# Fitting a nanobody to a four helix bundle

A leucine sits on the face of a helix, a hydrophobic spot amid charged side chains. It belongs to the target, a four helix bundle protein from Acidobacteriaceae.

Target sequence: MTRASFRESIAWQRAMELSQVVYQLTRSFPKEELFGLSSQLRRSAVSVASNIAGGQGRITTGEFLQFLGIARGSALEVETQLEVALREGYGPPDMILRAEALAEEVVRILNASIATTRERRKRQRSASAT

Starting nanobody: QVQLQESGGGLVQPGGSLRLSCAASGRIQNIFASSWFRQAPGKEREFVAVARLSRGGTFYADSVQGRFTVSRDDAKNTVYLQMNSLKPEDTAVYYCAILLDELTLDDNDYWGQGTQVTVSS

A model of the two together, with the target as the first chain:
């Protein structure tokens, strides 16, 4: 594997941007949500970047795929929680829309990374069987 | 690099209808959301409606739900706001906004100059 720092990963960089936007957005949420939706959103957003970085530290392709899958799941949780915020009227709607667009981009990047990694694993299995 | 031109505002009686248009020109790639906001005198700008390209679809502020319809014509890079059953409290400057799917730390929000809607006898 060509060694690239997880900090050079486009997926990680976009996930870090998502976290920043989520923290800015959730500062405007009602105090009643501090341990509710605000906490959940922040945790899910941070989990995306954390699992991308953690996956880069794994030894096997299967372990890497598992972490990318967890990161993708967390990004989809962010999308859902942002929709809840929009429907509840929490935070500025234009900032929610920016966060949604960024979360969807992260999901697209992760889908592409998973597809590429699965193809590599498939070729490795075929090469071993021959 | 994106320019927005609103049209369709004007004076209308209560119960009347107007259709606002927002045409986008310039370097347009992958519009994520096309939105309408409004600002009444002495009030902060408030969200009205959004048409999202992918998962979210359309969404409306409670105050306009059932009376306003947002739609997009992607071939013309134009978003519309059909406003029915207009009330005096709908009087405001209406702003079109576009959010591009190329998100960075720089702003990808583009705003029009606004069009006045006045609902009065």
């Amino acid at each position: 594997m060509t060694r690239a720092s997880f900090r050079e990963s486009i997926a990680w960089q976009r996930a870090m941007e998502l976290s920043q936007v989520v923290y800015q957005l959730t500062r405007s949420f009602p105090k009643e949500e501090l341990f509710g939706l605000s906490s959940q959103l922040r945790r899910s957003a941070v989990s995306v970047a954390s699992n991308i970085a953690g996956g880069q530290g794994r030894i096997t392709t299967g372990e890497f795929l598992q972490f990318l899958g967890i990161a993708r799941g967390s990004a989809l949780e962010v999308e859902t929680q942002l929709e809840v915020a929009l429907r509840e009227g929490y935070g500025p709607p234009d900032m929610i829309l920016r966060a949604e667009a960024l979360a969807e981009e992260v999901v697209r990047i992760l889908n592409a990374s998973i597809a590429t990694t699965r193809e590599r694993r498939k070729r490795q299995r075929s090469a071993s069987a021959t | 690099q994106v320019q927005l031109q609103e049209s369709g505002g004007g004076l209308v009686q209560p119960g009347g209808s107007l259709r606002l248009s927002c045409a986008a020109s310039g370097r347009i790639q992958n519009i994520f959301a096309s939105s309408w906001f409004r600002q009444a005198p002495g009030k902060e700008r408030e969200f009205v409606a959004v048409a999202r390209l992918s998962r979210g679809g359309t969404f409306y502020a409670d105050s306009v739900q059932g009376r306003f319809t947002v739609s997009r014509d992607d071939a013309k890079n134009t978003v519309y706001l059909q406003m029915n059953s207009l009330k005096p409290e709908d009087t405001a400057v209406y702003y079109c906004a576009i959010l591009l799917d190329e998100l960075t730390l720089d702003d990808n929000d583009y705003w029009g100059q606004g069009t006045q809607v006045t609902v009065s006898s």

All structures and binding outcomes here are computed predictions, not measurements. Residues are numbered sequentially along each chain, without an antibody numbering scheme.

That leucine is the target's Leu97, initially touched by the binder's Val50, Arg52 and Leu99. The surrounding site includes acidic Glu79, Glu83, Asp94, Glu100 and Glu104, and basic Arg98 and Arg108. Each trial makes substitutions in the parent sequence, the best design so far, and is compared with it.

## 1. Arg52 to Leu

What happens when the binder's Arg52, in CDR2, becomes Leu?

Predicted affinity falls sharply. Arg52 forms salt bridges with the target's Glu83 and Glu100 while resting against Leu97. Leucine offers hydrocarbon but no charge, and the variant has no reliable binding pose, which suggests that the salt bridges matter.

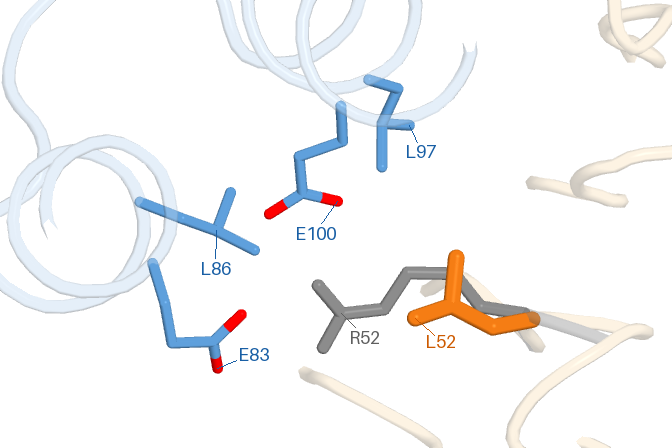
Arg52 to Leu, laid onto the parent's pose, with the old side chain gray, the new one orange and the target's Glu83, Leu86, Leu97 and Glu100 blue. Each close-up shows one of several predicted models, with close polar atoms joined by dashes; the text goes by what most predictions agree on, which may be fewer bonds.

## 2. Arg55 to Lys

How does the binder respond to Arg55 to Lys, also in CDR2?

Its predicted affinity is far lower. Arg55 pairs with the target's Glu79 and lies against Glu104, whereas the lysine variant cannot be placed with confidence. The charge is unchanged, so arginine's longer reach or broad guanidinium group is probably what is missing.

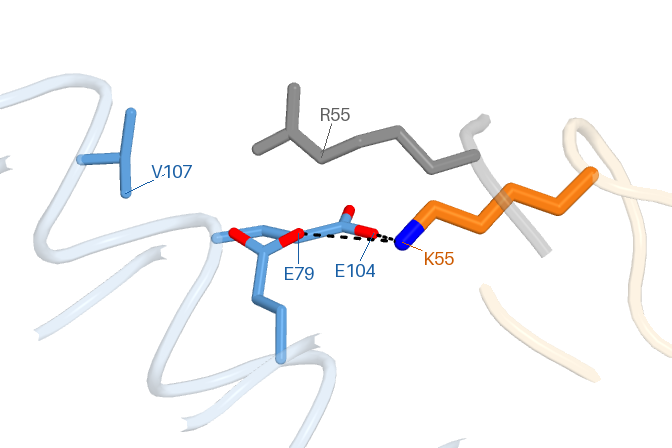
Arg55 to Lys beside the target's Glu79, Glu104 and Val107.

## 3. Phe32 to Asn

What follows from Phe32 to Asn in CDR1?

A large fall in predicted affinity follows. The phenyl ring covers the target's Glu100, Ala101 and Glu104, and no dependable complex emerges without it. Small, polar asparagine likely cannot cover the patch of helix that alanine leaves open.

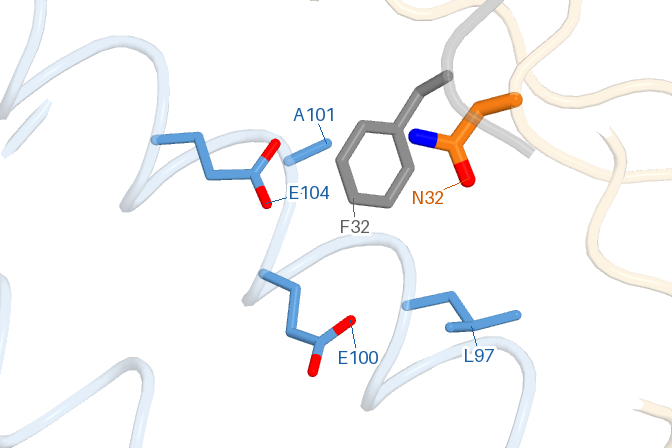
Phe32 to Asn with the target's Leu97, Glu100, Ala101 and Glu104.

## 4. Arg52 to Tyr

How does the design fare with Arg52 to Tyr?

Predicted affinity falls steeply, and the pose becomes uncertain. Tyrosine is large and can donate a hydrogen bond, but cannot form salt bridges with the target's Glu83 and Glu100. Together with the leucine result, this points to a need for positive charge here.

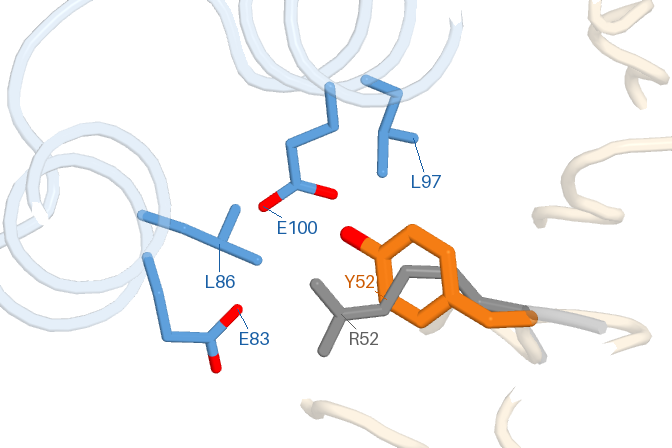
Arg52 to Tyr, laid onto the parent's pose, near the target's Glu83, Leu86, Leu97 and Glu100.

## 5. Asp107 to Pro

What does Asp107 to Pro do in CDR3?

Predicted affinity rises, and Pro107 enters the parent sequence. The aspartate's salt bridge with the target's Arg98 gives way to a hydrogen bond from the binder's backbone to the same arginine. Proline restricts backbone motion, so it may hold the loop in a shape suited to binding.

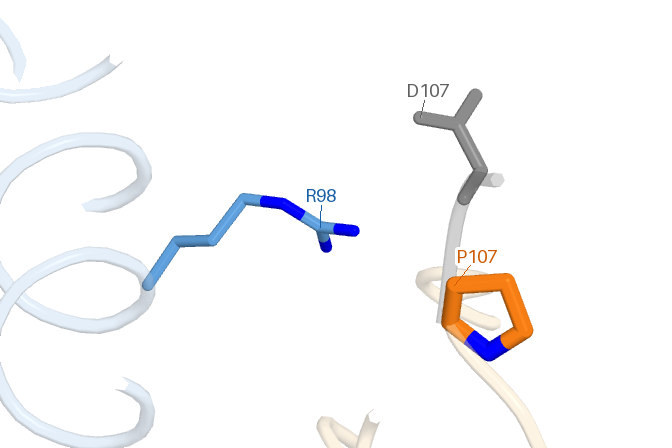
Asp107 to Pro at the target's Arg98, with the old binder laid onto the new pose.

## 6. Leu105 to Arg

What is the effect of Leu105 to Arg in CDR3?

Predicted affinity is much lower. Leu105 has no lasting contact with the target and the variant has no trustworthy pose, so contacts do not explain the result. Repulsion from the target's Arg14 or Arg98 is one possibility.

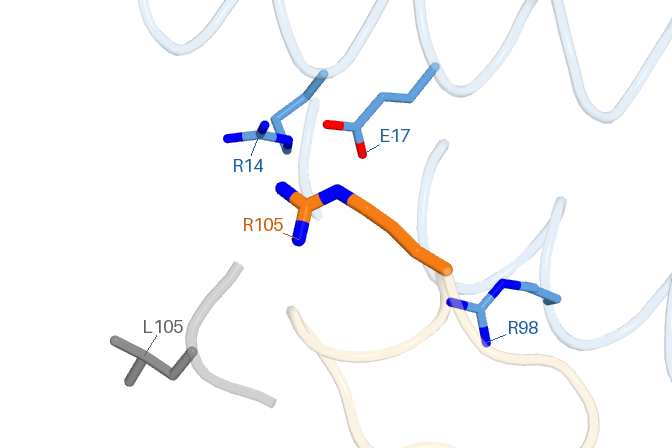
Leu105 to Arg, laid onto the parent's pose, with the target's Arg14, Glu17 and Arg98.

## 7. Asp106 to Gly

What happens when the neighboring Asp106 becomes Gly?

Predicted affinity falls, so the aspartate stays. It makes no consistent contact, while glycine only grazes the target's Arg14 and Glu105. Elsewhere, the binder's Pro107 gains contact with the target's Ala101 and Leu102. However, the binder's Leu99 leaves the target's Arg98, and the binder's Asp101 approaches the target's like-charged Glu105. These costs may outweigh the new packing.

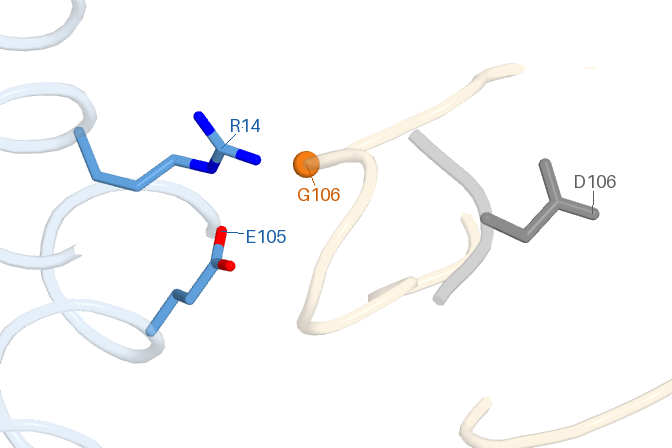
Asp106 to Gly near the target's Arg14 and Glu105, with the old binder laid onto the new pose.

## 8. Phe59 to Lys

How does Phe59 to Lys, in CDR2, affect the design?

Predicted affinity falls a long way. Phe59 rests on the target's Leu86 and Arg87, and the variant finds no convincing placement. Lysine probably covers the leucine poorly while bringing positive charge close to the arginine.

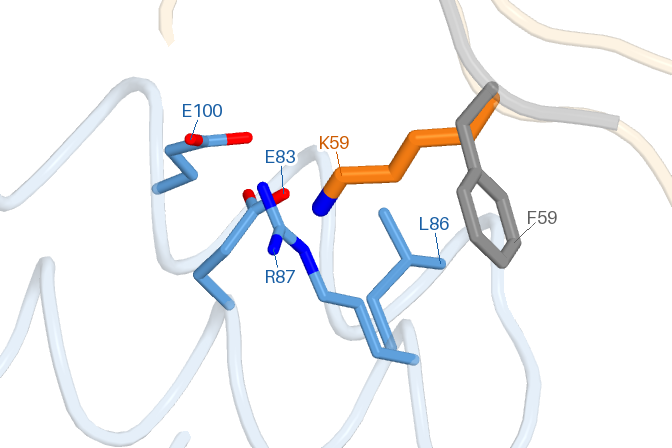
Phe59 to Lys, laid onto the parent's pose, with the target's Glu83, Leu86, Arg87 and Glu100.

## 9. Thr104 to Arg and Asp109 to Trp

What results from making Thr104 to Arg and Asp109 to Trp together in CDR3?

Predicted affinity is higher, and both substitutions carry forward. Thr104 touches the target's Arg14 and hydrogen bonds to Glu105, whereas Arg104 bonds to Arg14 through its backbone. Trp109 gives up a salt bridge with the target's Arg98, but lies across Asp94 and Leu97 and hydrogen bonds to the Asp94 backbone.

The binder's Asp106 now pairs with Arg98, though it also nears the target's Glu17, and the binder's Asp101 nears the target's Glu105. The tryptophan contacts are a plausible source of the gain, but this trial cannot separate the two substitutions.

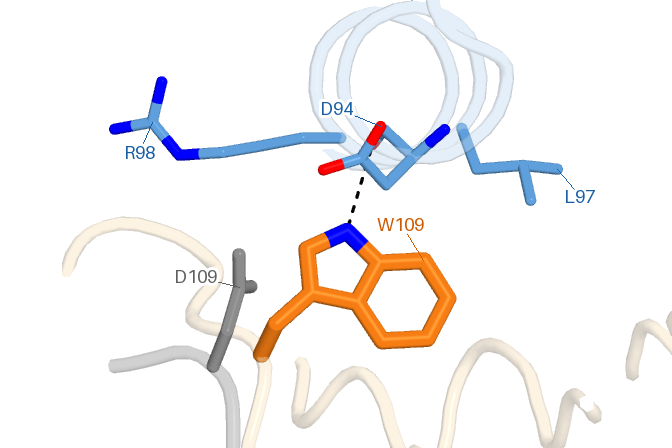
Asp109 to Trp with the target's Asp94, Leu97 and Arg98.

## 10. Ser54 to Arg

What does Ser54 to Arg do in CDR2?

Predicted affinity is lower, and serine is retained. Ser54 only brushes the target's Glu104. Arginine forms a salt bridge with that glutamate but also comes close to the target's Arg108, and the repulsion may cost more than the bridge provides.

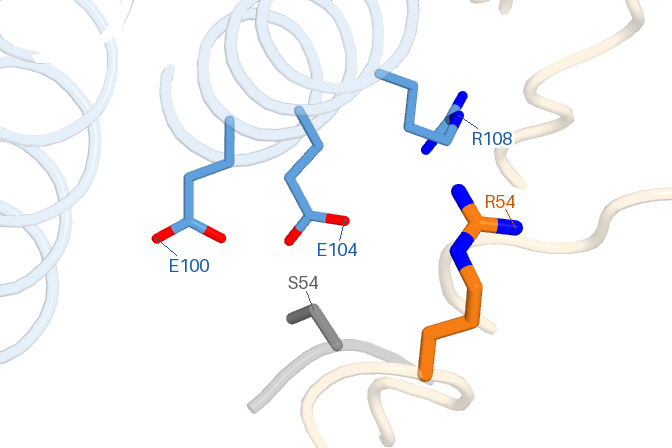
Ser54 to Arg beside the target's Glu100, Glu104 and Arg108.

## 11. Asp101 to Tyr

How does the binder fare with Asp101 to Tyr in CDR3?

Predicted affinity rises, and Tyr101 joins the parent sequence. The aspartate pairs with the target's Arg108 but sits near Glu105. Tyrosine instead lies against the target's Ala101 and Glu105 and hydrogen bonds to Glu104. A neutral ring seems to suit this patch of mixed charge, adding contact while removing a repulsion.

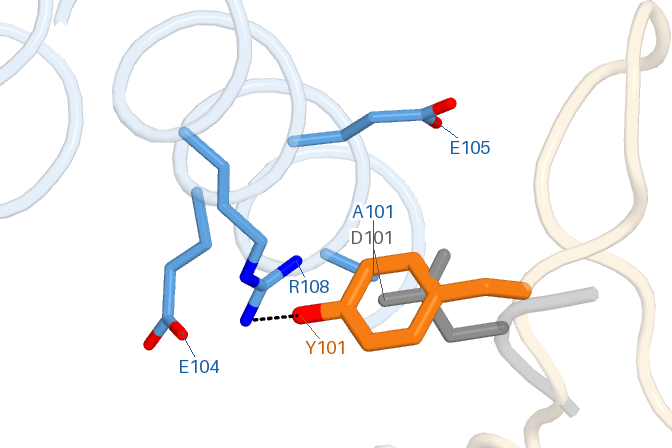
Asp101 to Tyr with the target's Ala101, Glu104, Glu105 and Arg108.

## 12. Pro107 to Ser

What follows when the binder's Pro107 becomes Ser?

Predicted affinity is about the same, and proline stays. Pro107 has its backbone bond to the target's Arg98 and touches Ala101 and Leu102, while serine holds no persistent contact. Among other shifts, the binder's Phe32 reaches the target's Leu97, perhaps compensating. Since serine does about as well, the gain in trial 5 may owe more to removing aspartate than to proline's rigidity.

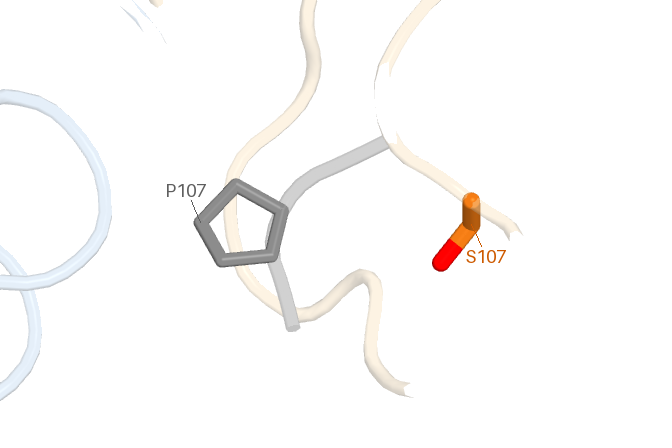
Pro107 to Ser, with the old binder laid onto the new pose and no target residue close enough to draw.

## 13. Leu105 to Tyr

What is the effect of Leu105 to Tyr in CDR3?

Predicted affinity hardly moves, so leucine remains. Leu105 by now makes a backbone hydrogen bond to the target's Arg14, while tyrosine leans on Arg14 and Glu105 for no net benefit. This position accepts a large neutral residue, hinting that arginine's difficulty in trial 6 lies in its charge.

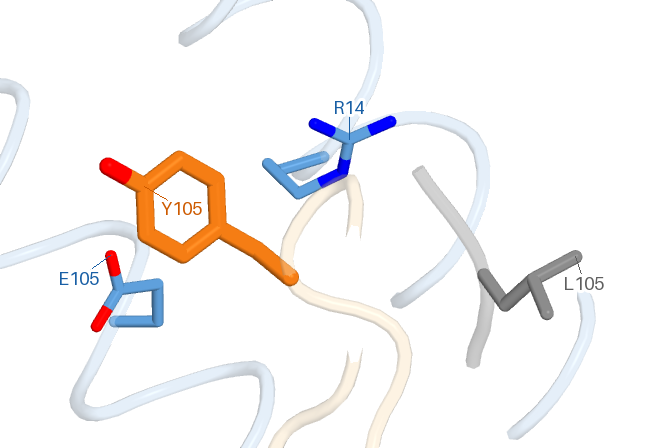
Leu105 to Tyr near the target's Arg14 and Glu105, with the old binder laid onto the new pose.

## 14. Trp109 to Val

How does the design respond to Trp109 to Val in CDR3?

Predicted affinity is far lower. Valine keeps none of tryptophan's contacts with the target's Asp94 and Leu97, and the binder's framework residue Phe37 also loses touch with Asp94. The binder's Arg104 ends up near the target's like-charged Arg14. Hydrophobicity alone appears insufficient at position 109, where the indole supplies both reach and a hydrogen bond donor.

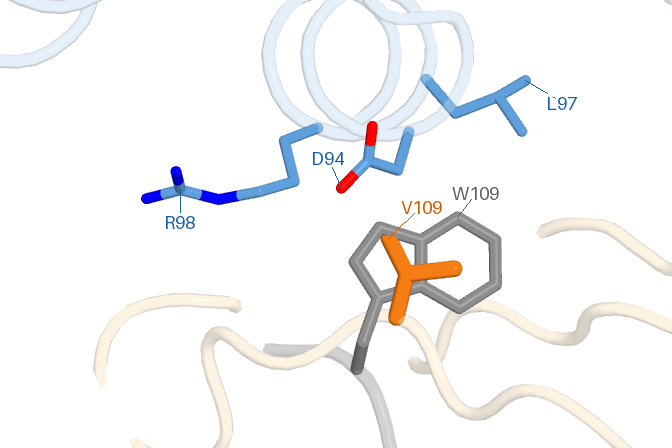
Trp109 to Val with the target's Asp94, Leu97 and Arg98.

## 15. Val50 to Ile

What happens with Val50 to Ile in CDR2?

Predicted affinity falls sharply. Both side chains touch the target's Leu97, so the contacts leave this unexplained. The space may be too tight for an extra carbon.

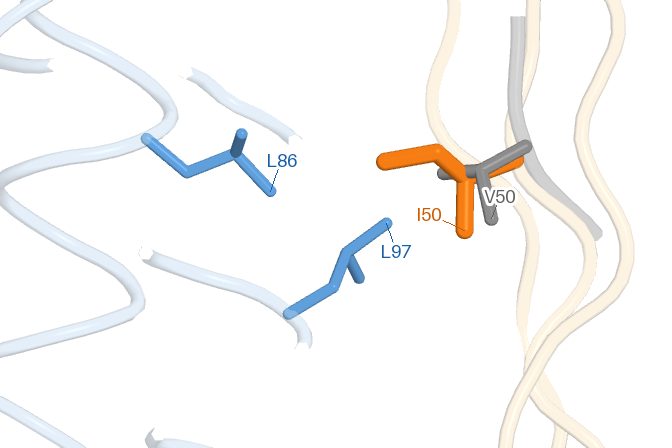
Val50 to Ile beside the target's Leu86 and Leu97.

## 16. Asp106 to Gly

What does Asp106 to Gly do in the present parent sequence?

This time predicted affinity rises, and Gly106 is kept. Here Asp106 forms salt bridges with the target's Arg14 and Arg98 but lies near Glu17. Glycine only skims Arg14 and Glu105, yet the binder's Tyr101 gains a hydrogen bond to the backbone of the target's Ala101, and its Arg104 makes a backbone bond to Arg14.

Context probably explains the reversal from trial 7. There is now a repulsion from Glu17 to relieve, and the binder no longer has an Asp101 to be brought near Glu105.

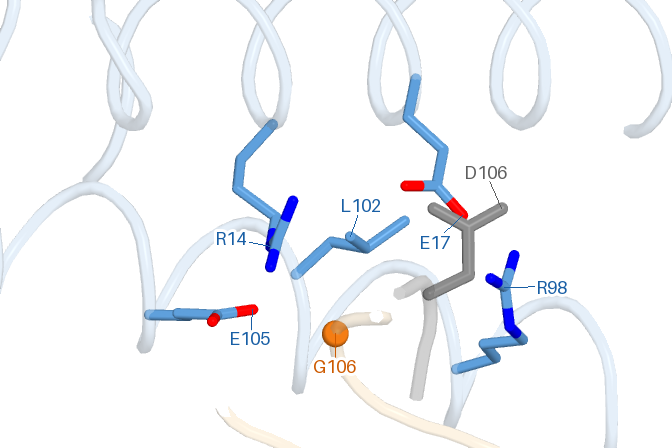
Asp106 to Gly with the target's Arg14, Glu17, Arg98, Leu102 and Glu105.

## 17. Arg104 to Tyr

How does Arg104 to Tyr, in CDR3, affect the binder?

Predicted affinity is essentially unchanged, and arginine stays. Arg104 bonds to the target's Arg14 through its backbone, while tyrosine makes only glancing contact there. This side chain seems to matter little, which fits the inference that Trp109 accounts for more of the gain in trial 9.

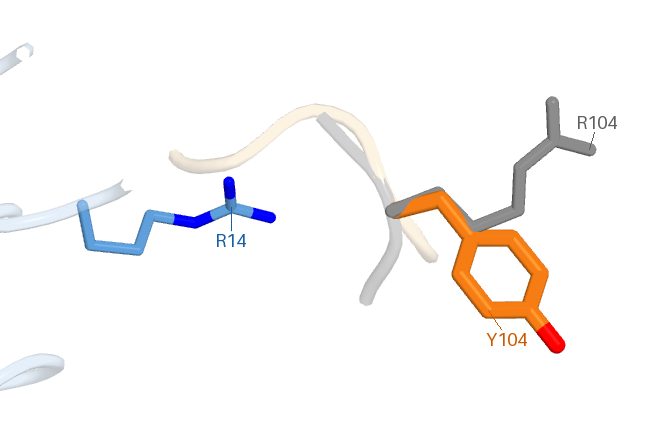
Arg104 to Tyr next to the target's Arg14.

## What this target wants from a binder

The best design comes from trial 16 and carries Asp101 to Tyr, Thr104 to Arg, Asp106 to Gly, Asp107 to Pro and Asp109 to Trp, all in CDR3. Its predicted affinity is far higher than the starting nanobody's, and its interface is modelled with confidence.

Final sequence: QVQLQESGGGLVQPGGSLRLSCAASGRIQNIFASSWFRQAPGKEREFVAVARLSRGGTFYADSVQGRFTVSRDDAKNTVYLQMNSLKPEDTAVYYCAILLYELRLGPNWYWGQGTQVTVSS

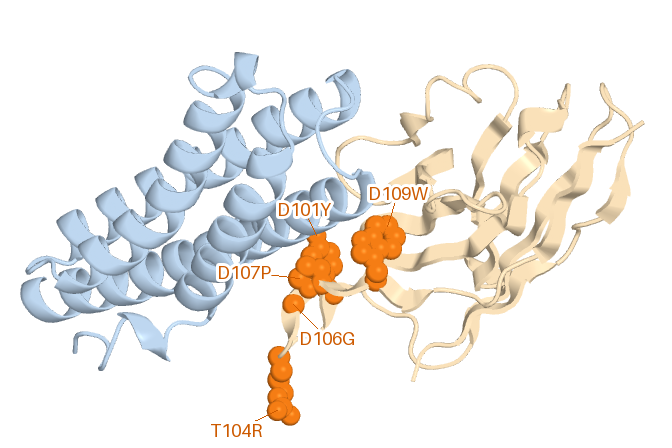
The whole final complex, with the target pale blue, the binder pale orange and the side chains that differ from the start as orange spheres.

The predictions favor arginine at binder positions 52 and 55, the former pairing with the target's Glu83 and Glu100 and the latter with Glu79. They also favor aromatic rings along the target's helices: Phe32 over Ala101, Phe59 on Leu86 and Arg87, Tyr101 among Glu104, Glu105 and Arg108, and Trp109 across Asp94 and Leu97. The binder's Val50 fares much better than isoleucine against Leu97. Its Phe37, Phe47 and Leu99 also touch the target, though no trial tests them.

Binder positions 104, 105 and 107 allow some variety. Across CDR3, the predictions favor suitable neutral residues over aspartates, even at the cost of salt bridges, although glycine at 106 helps only after the surrounding loop has changed. They disfavor replacing either CDR2 arginine, trading the rings at 32, 59 or 109 for smaller or polar side chains, and adding positive charge at 54, 59 or 105, near the target's own arginines.